# Side-chain preferences of a minibinder against a polyketide cyclase/dehydrase

A methionine in a loop of the target, a polyketide cyclase/dehydrase, sits among several side chains of an 89-residue helical minibinder.

Target sequence: MTGTEKRSRHIGVHIDRPVDEVYAYASDPANLPAWARGLGGSIEKRGEQWVAESSPMGRVVVSFAPLNAFGVLDHDVTLPSGETVHNPFRVIADGAGTEAVFTLRRQPGTTDAEFERDAAMVVADLVRLKELLETAVSA

Starting design: RRRREELTPEEREEEEEEEREVREEVRELIEIFERYPGFLDDLPYGVSALKTYKNKKILYEMLSNMIKYFEGKSPEFARELRRLRRRVR

A model of the two together, with the target as the first chain:
Amino acid sequence: MTGTEKRSRHIGVHIDRPVDEVYAYASDPANLPAWARGLGGSIEKRGEQWVAESSPMGRVVVSFAPLNAFGVLDHDVTLPSGETVHNPFRVIADGAGTEAVFTLRRQPGTTDAEFERDAAMVVADLVRLKELLETAVSA
Amino acid sequence: RRRREELTPEEREEEEEEEREVREEVRELIEIFERYPGFLDDLPYGVSALKTYKNKKILYEMLSNMIKYFEGKSPEFARELRRLRRRVR
């Protein structure tokens, strides 16, 4: 692999809340529709899976890494096409706050313009997560 | 259930032609979204998600879900999706 095309972009936001609070919120798949696009506003647990039935593309399945003490929020999203996309996602202590970092991977055949739009959508999602958590009543 | 390498040459050719046709229909879908760029924000992964669709049945189903989701937001956008869906059949 050469260094002529970026294969991924690490997109971060600072959230002025304790890292344990951010992790607790973001690790709960039921909260995804409040800040992450594409799920149609709801997600429900169906057996061992989390399923968004009302997404604009149809049924989407989301699977998170097991709960952990390391801030790992990696998750798989299975689209109605049958394709599964893996999303590396981390929350890291940053002073009294949190750095939330999403790794956007460039898929084969994606143009520069398409990749930039995908990156902008990730930024918007992370900003929404920040806004929700920073306006919430602290425990 | 069959993997690509288990297909006969004839089956492989048919699959490749369908994939070409679906790629063209997805390109048309992307062009529709370009006229309504705010609606891409409602998709998981935006354009990248659209490019994962490789057969007509699954594309038709996706378009049907999109029509249902978007018709209350924009009847005009939904009409464009219906026009495309008619050609996917």
């Amino acid at each position: 692999m050469t260094g002529t095309e970026k294969r991924s972009r690490h997109i971060g936001v600072h959230i002025d809340r304790p890292v344990d609070e951010v992790y607790a919120y973001a690790s709960d798949p039921a909260n995804l529709p409040a800040w992450a696009r594409g799920l149609g506003g709801s997600i429900e647990k169906r057996g061992e899976q989390w399923v968004a039935e009302s997404s604009p593309m149809g049924r989407v399945v989301v699977s998170f890494a097991p709960l952990n003490a390391f801030g790992v929020l990696d998750h798989d999203v299975t689209l109605p096409s049958g394709e599964t996309v893996h999303n590396p996602f981390r929350v890291i202590a940053d002073g009294a706050g949190t750095e939330a970092v999403f790794t956007l991977r460039r898929q084969p055949g994606t143009t520069d313009a398409e990749f930039e739009r995908d990156a902008a959508m990730v930024v918007a999602d992370l900003v929404r997560l920040k806004e929700l958590l920073e306006t919430a009543v602290s425990a | 259930r069959r993997r690509r390498e288990e297909l006969t040459p004839e089956e492989r050719e048919e699959e490749e032609e369908e994939e070409r046709e679906v790629r063209e229909e997805v390109r048309e879908l992307i062009e529709i979204f370009e006229r309504y760029p705010g609606f891409l924000d409602d998709l998981p992964y935006g354009v990248s998600a659209l490019k994962t669709y490789k057969n007509k049945k699954i594309l038709y189903e996706m378009l049907s879900n999109m029509i249902k989701y978007f018709e209350g937001k924009s009847p005009e956008f939904a009409r464009e999706l219906r026009r495309l869906r008619r050609r996917v059949r």

This residue, Met57, and its neighbor Pro56 form one part of the target site. The site also includes a hydrophobic strand surface (Val77, Leu79, Val85) and a charged helix (Glu114, Arg117, Asp118). All structures and effects on binding described here are computed predictions, not measurements. Each mutant is made from and compared with the working design, the best sequence up to that point, and replaces it only by scoring above it.

## Pro44→Met and Met62→Trp

Binder loop residue Pro44 rests against target Gly38, Met57 and Leu79, while Met62, in binder helix 4, also contacts Met57. The mutant scores far below the starting design. It has no reliably modelled placement on the target, so contacts cannot show which mutation is responsible.

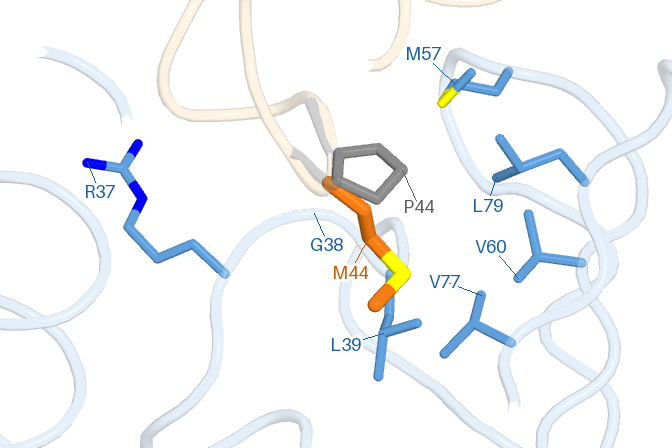
Pro44→Met near target Gly38, Met57 and Leu79, with the old side chain gray, the new one orange and target residues blue. Here and below, any dashes link polar atoms that lie close in one sampled model; a bond that most other predictions lack is treated as absent in the text.

## Met62→Tyr

Here Met62, which lies against target Met57, changes alone. The mutation is computed to be unfavorable. Tyrosine keeps that contact, reaches target Pro80 and hydrogen-bonds to the Ser81 backbone, but binder Thr52 loses its bond to Ser81 and binder Tyr53 leaves Pro80. The larger ring probably crowds its neighbors.

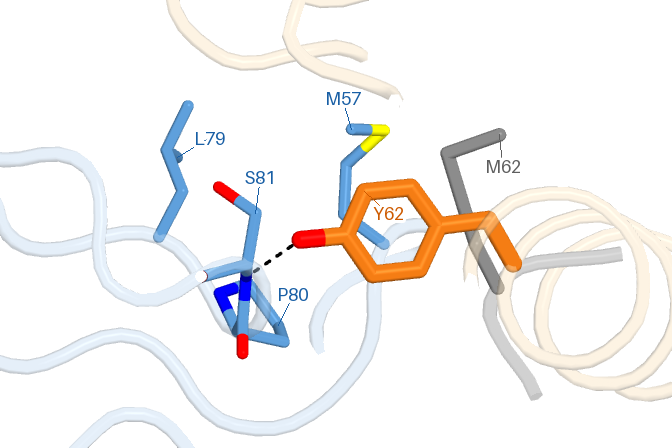
Met62→Tyr beside target Met57, Pro80 and Ser81.

## Leu40→Ser and Tyr45→Arg

Leu40, in helix 2, touches target Arg117. Loop residue Tyr45 covers target Val77, Leu79, Val85 and Asn87, hydrogen-bonding to the asparagine. The pair is computed to be neutral. Ser40 hydrogen-bonds to Arg117, and Arg45 keeps Val85 and the Asn87 bond but loses Val77 and Leu79. New polar links may offset this loss: binder Asp42 pairs with target Arg37, and the binder backbone at positions 47 and 48 bonds to target Asp118.

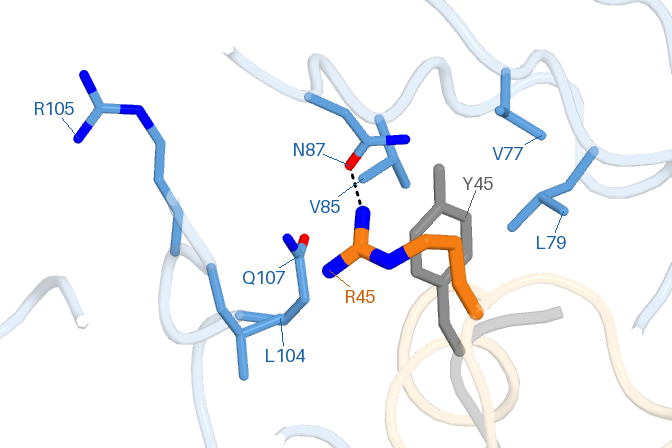
Tyr45→Arg with target Val77, Leu79, Val85 and Asn87.

## Tyr45→Met

The same tyrosine, lying on the target strands and bonded to Asn87, now becomes methionine. This mutant outperforms the starting design in silico and becomes the working design. Met45 gives up Asn87 but retains target Val77, Leu79 and Val85. The links to target Arg37 and Asp118 appear again. Since they also accompany the neutral arginine mutant, the advantage plausibly lies in a flexible, nonpolar chain that permits them while still covering the hydrophobic patch.

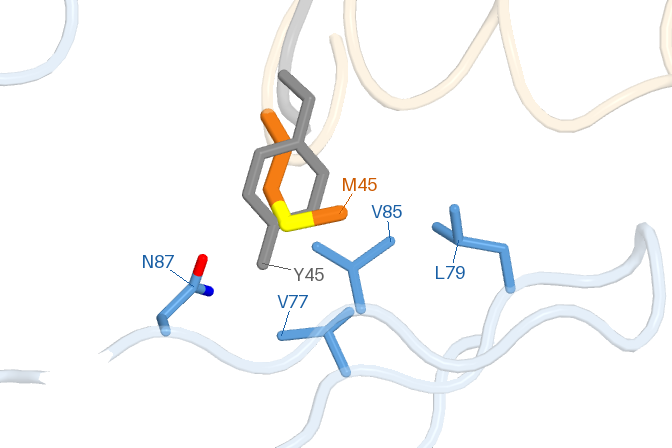
Tyr45→Met over target Val77, Leu79, Val85 and Asn87.

## Pro44→Asn and Met45→Trp

Pro44 contacts target Gly38, Met57 and Leu79, and Met45 covers the strand patch. Replacing both is computed to be strongly unfavorable. Trp45 reaches the same residues as methionine, but Asn44 retains only Gly38, and binder Ala49 and Asn65 part from target Leu79 and Met57, respectively. Losing the rigid, nonpolar proline may loosen the loop, although tryptophan's bulk could also contribute.

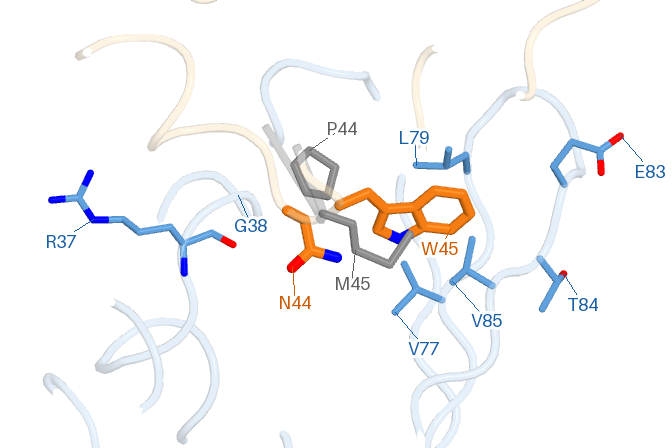
Pro44→Asn and Met45→Trp near target Gly38, Val77, Leu79 and Val85.

## Leu43→Tyr, Thr52→Arg and Met62→Tyr

Loop residue Leu43 touches target Pro56, and Met62 touches target Met57. Thr52, in helix 3, sits against target Leu79 and Glu83 and hydrogen-bonds to Ser81. The mutant underperforms heavily in silico, and no dependable complex emerges. Tyr62 is unfavorable alone in the starting design, and two more enlarged side chains may add to the crowding.

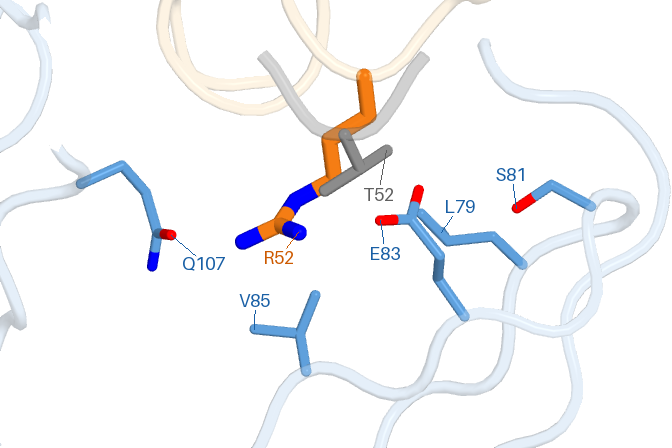
Thr52→Arg among target Leu79, Ser81 and Glu83.

## Ile30→Val and Lys51→Glu

Ile30, in helix 1, only grazes target Glu114 and Arg117. Lys51, in helix 3, contacts target Gln107, hydrogen-bonds to the Gly109 backbone and forms a salt bridge with Glu114. The mutant scores below the working design. Val30 remains peripheral, whereas Glu51 puts a negative charge beside Glu114. Repulsion in place of attraction is the likelier cause, though neither mutation is tested alone.

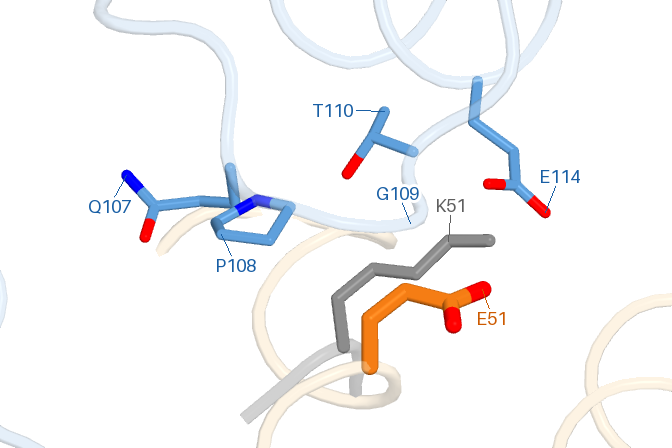
Lys51→Glu next to target Gln107, Gly109 and Glu114.

## Glu34→Gln, Tyr53→Trp and Tyr69→Trp

Glu34, in helix 1, forms a salt bridge with target Arg117. Loop residue Tyr53 meets target Met57 and Ser81, and Tyr69, in helix 4, lies on target Pro56. Together the mutations are computed to be highly unfavorable. Both tryptophans touch more of the target, but Gln34 makes no lasting contact and binder Met45 leaves target Leu79. The lost charge pair, the added bulk or both may be responsible.

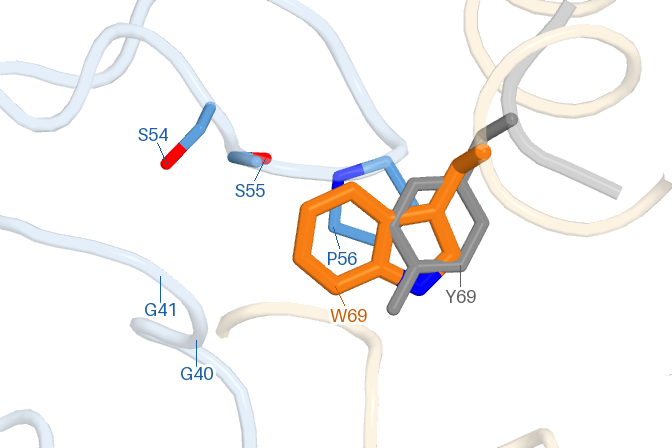
Tyr69→Trp beside target Ser54, Ser55 and Pro56.

## Asp42→Gly and Met45→Phe

Asp42, in helix 2, pairs with target Arg37, while Met45 occupies the strand patch. In silico, the mutant underperforms the working design. Phe45 adds a contact with target Asn87, but the salt bridge disappears and binder Pro44 and Ala49 both lose target Leu79. A flexible glycine or a stiff ring may shift how the loop sits.

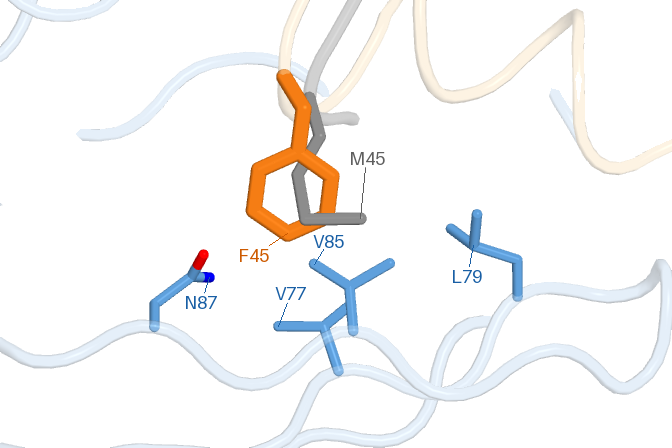
Met45→Phe with target Val77, Leu79, Val85 and Asn87.

## Tyr53→Phe and Ile58→Asn

Tyr53 contacts target Met57 and Ser81, and Ile58, in helix 4, also touches Ser81. This mutant scores above the working design, and both mutations are carried forward. Phe53 keeps its partners and adds target Pro80, while Asn58 hydrogen-bonds to the Ser81 backbone. A nonpolar ring beside proline and an amide beside exposed backbone both seem well matched, but their contributions cannot be separated.

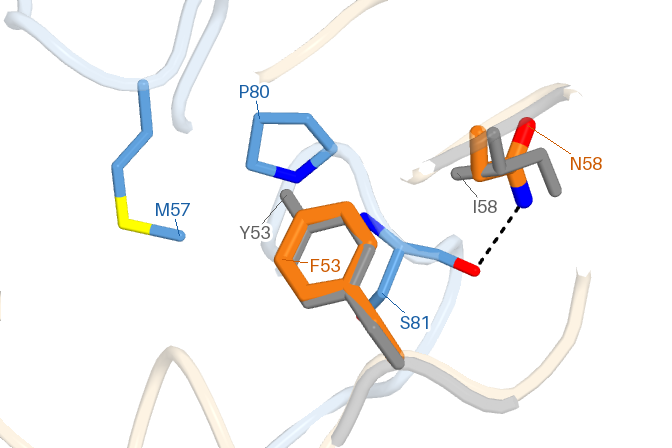
Tyr53→Phe and Ile58→Asn around target Met57, Pro80 and Ser81.

## Ser48→Trp and Tyr69→Met

Ser48, in helix 3, hydrogen-bonds to target Asp118 through both side chain and backbone, and Tyr69 rests on target Pro56. The mutant scores far below the working design. Trp48 trades those bonds for contact with target Leu79, Val85 and Gln107, while Met69 only brushes the Pro56 loop. The new packing apparently cannot make up for what the two positions lose.

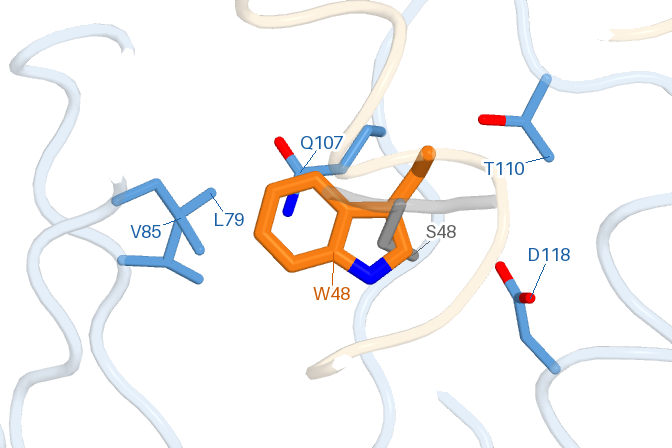
Ser48→Trp among target Leu79, Val85, Gln107 and Asp118.

## Glu34→Met and Leu43→Phe

In the current working design Glu34 has no consistent partner, and Leu43 touches target Pro56 and Met57. The combination is computed to be unfavorable. Met34 reaches target Arg117 and Phe43 keeps leucine's partners, while binder Pro44 loses target Leu79. These modest changes do not clearly explain the result.

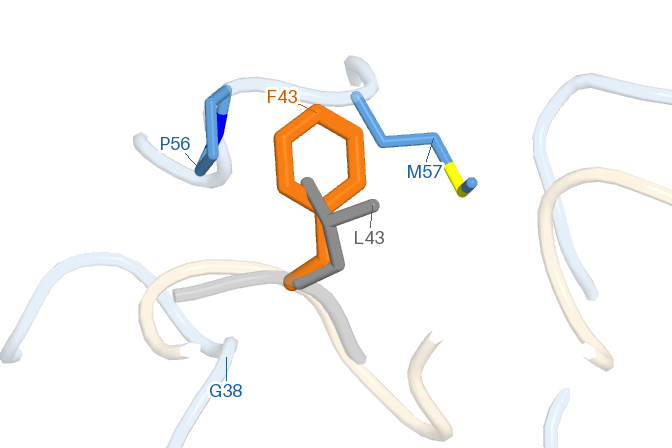
Leu43→Phe near target Gly38, Pro56 and Met57.

## Met45→Tyr, Lys51→Arg and Phe53→Leu

Met45 now touches target Val77 and Val85, Lys51 bonds to target Gly109 and Glu114, and Phe53 meets target Met57, Pro80 and Ser81. The mutant underperforms in silico by a wide margin. Tyr45 hydrogen-bonds to target His75 and Asn87, and Arg51 preserves the salt bridge, but Leu53 has no stable contact. Binder Pro44, Ala49 and Thr52 all lose target Leu79, suggesting that the mutations together unseat the hydrophobic center.

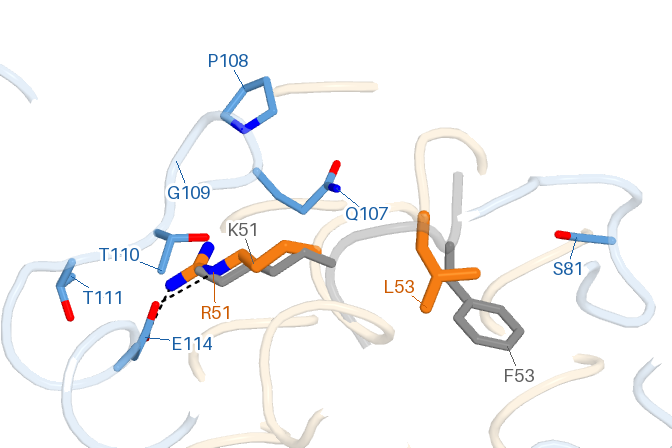
Lys51→Arg and Phe53→Leu with target Ser81, Gln107, Gly109 and Glu114.

## Val47→Asn

Val47, in helix 3, leans on target Glu114, and its backbone bonds to target Asp118. The mutant scores about level with the working design, so valine stays. Asn47 keeps both interactions and adds a hydrogen bond to the Glu114 backbone, which may only repay the cost of stripping water from the amide.

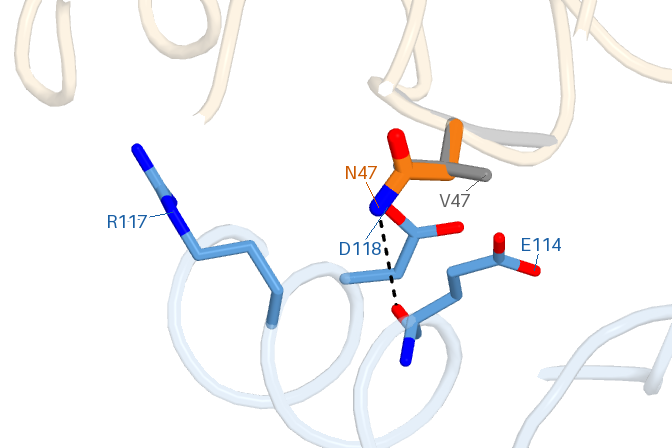
Val47→Asn beside target Glu114, Arg117 and Asp118.

## Asp42→Glu, Val47→Ile and Met62→Ser

These binder side chains contact target Arg37, Glu114 and Met57, respectively. The set is computed to be favorable, and all three mutations enter the working design. Glu42 loses the salt bridge, Ile47 extends to target Arg117, and Ser62 hydrogen-bonds to the Met57 backbone. Binder Pro44, Leu50 and Lys54 gain contacts with target Val60, Met57 and Glu83, respectively. A small residue at 62 may allow a closer fit, consistent with the tyrosine result, but no single mutation can be credited.

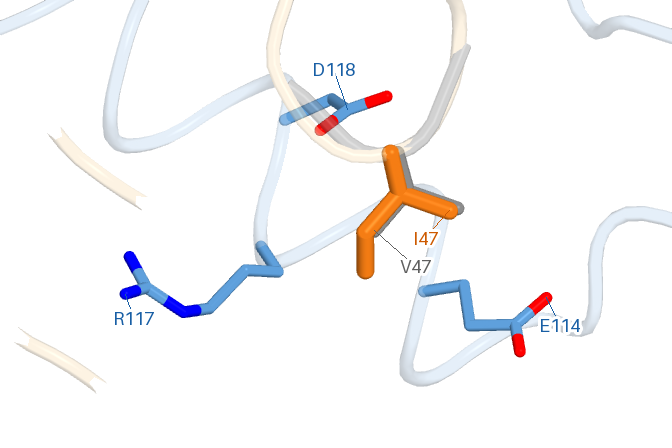
Val47→Ile alongside target Glu114, Arg117 and Asp118.

## Leu50→Met

Leu50, in helix 3, lies against target Met57. Its replacement makes essentially no difference in silico and is not retained. Met50 only skims Met57, which suggests that this contact matters little while other binder residues surround the target methionine.

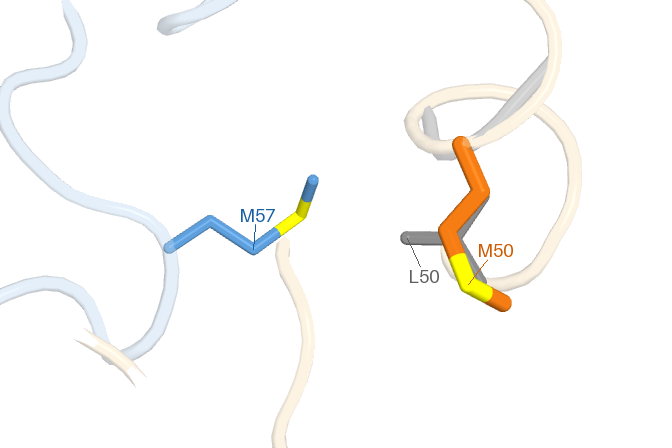
Leu50→Met next to target Met57.

## Ile30→Tyr and Thr52→Ser

Ile30 scarcely reaches target Glu114, whereas Thr52 contacts target Leu79 and Glu83 and bonds to Ser81. The mutant scores below the working design. Tyr30 stays marginal. Ser52 keeps the hydrogen bond and Glu83 but loses Leu79, pointing to a role for threonine's methyl group, although an effect of Tyr30 cannot be excluded.

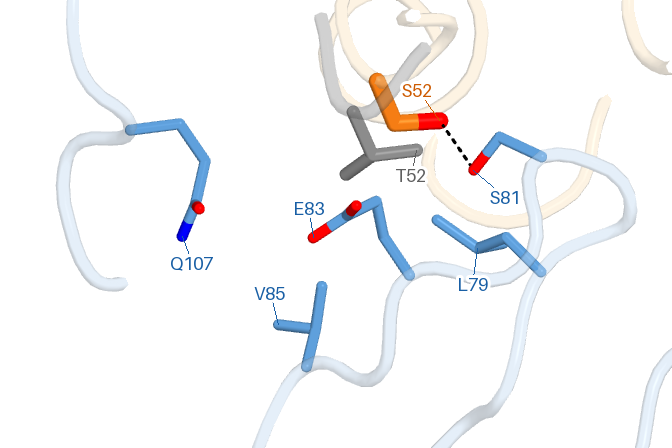
Thr52→Ser near target Leu79, Ser81 and Glu83.

## Asp41→Glu

Asp41, in helix 2, touches target Arg37 and forms a salt bridge with target Arg117. The mutation is computed to be neutral and is not kept. Glu41 pairs with Arg37 instead, and binder Pro37 loses its backbone bond to Arg117. Exchanging one arginine partner for another appears to be an even trade.

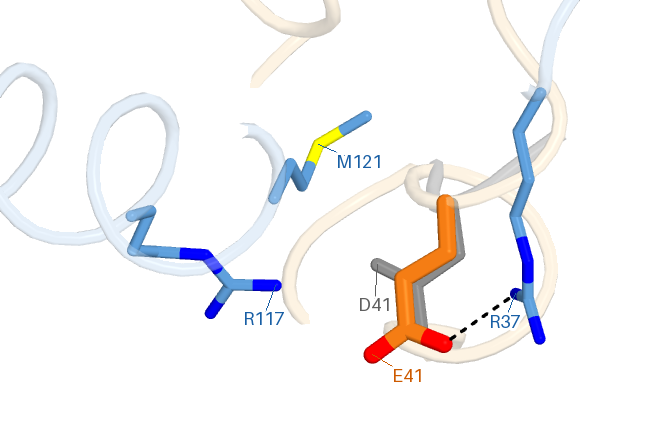
Asp41→Glu with target Arg37, Arg117 and Met121.

## The resulting design

The best design overall carries Asp42→Glu, Tyr45→Met, Val47→Ile, Tyr53→Phe, Ile58→Asn and Met62→Ser. It scores far above the starting design, and its interface is predicted with confidence.

Final sequence: RRRREELTPEEREEEEEEEREVREEVRELIEIFERYPGFLDELPMGISALKTFKNKKNLYESLSNMIKYFEGKSPEFARELRRLRRRVR

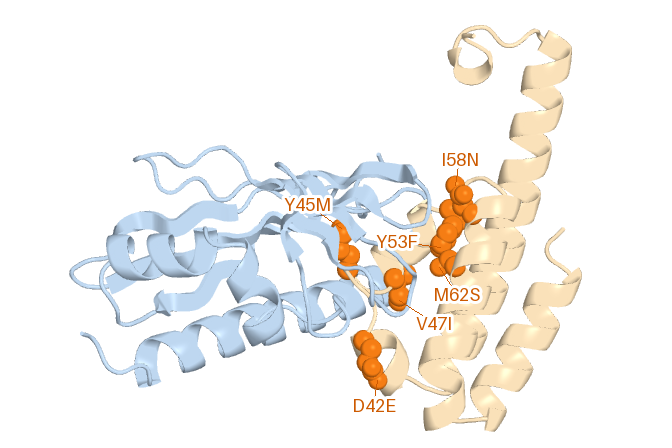
The final complex, with the target pale blue, the binder pale orange and side chains that differ from the start as orange spheres.

## What this target wants from a binder

The predictions favor a close, nonpolar fit around target Met57 and the adjacent strands, supplied by binder Pro44, Met45, Ala49, Thr52 and Phe53, with binder Tyr69 and Phe70 on target Pro56. Methionine at 45 is the only gain shown by a single mutation, and most other preferences are inferred from combinations.

Around this core, the predictions favor compact polar residues: binder Ser48 for target Asp118, and binder Asn58 and Ser62 for the target backbone at Ser81 and Met57. They also favor a positive charge at binder position 51, facing target Glu114. Binder positions 41, 47 and 50 tolerate the modest changes tried.

Mutants fare worse in silico when they put aromatic rings at 43, 45, 48 or 62, replace Pro44 or Thr52, or reverse the charge at 51. Extra contacts from a larger side chain are no assurance of better predicted binding, particularly when neighboring residues lose theirs.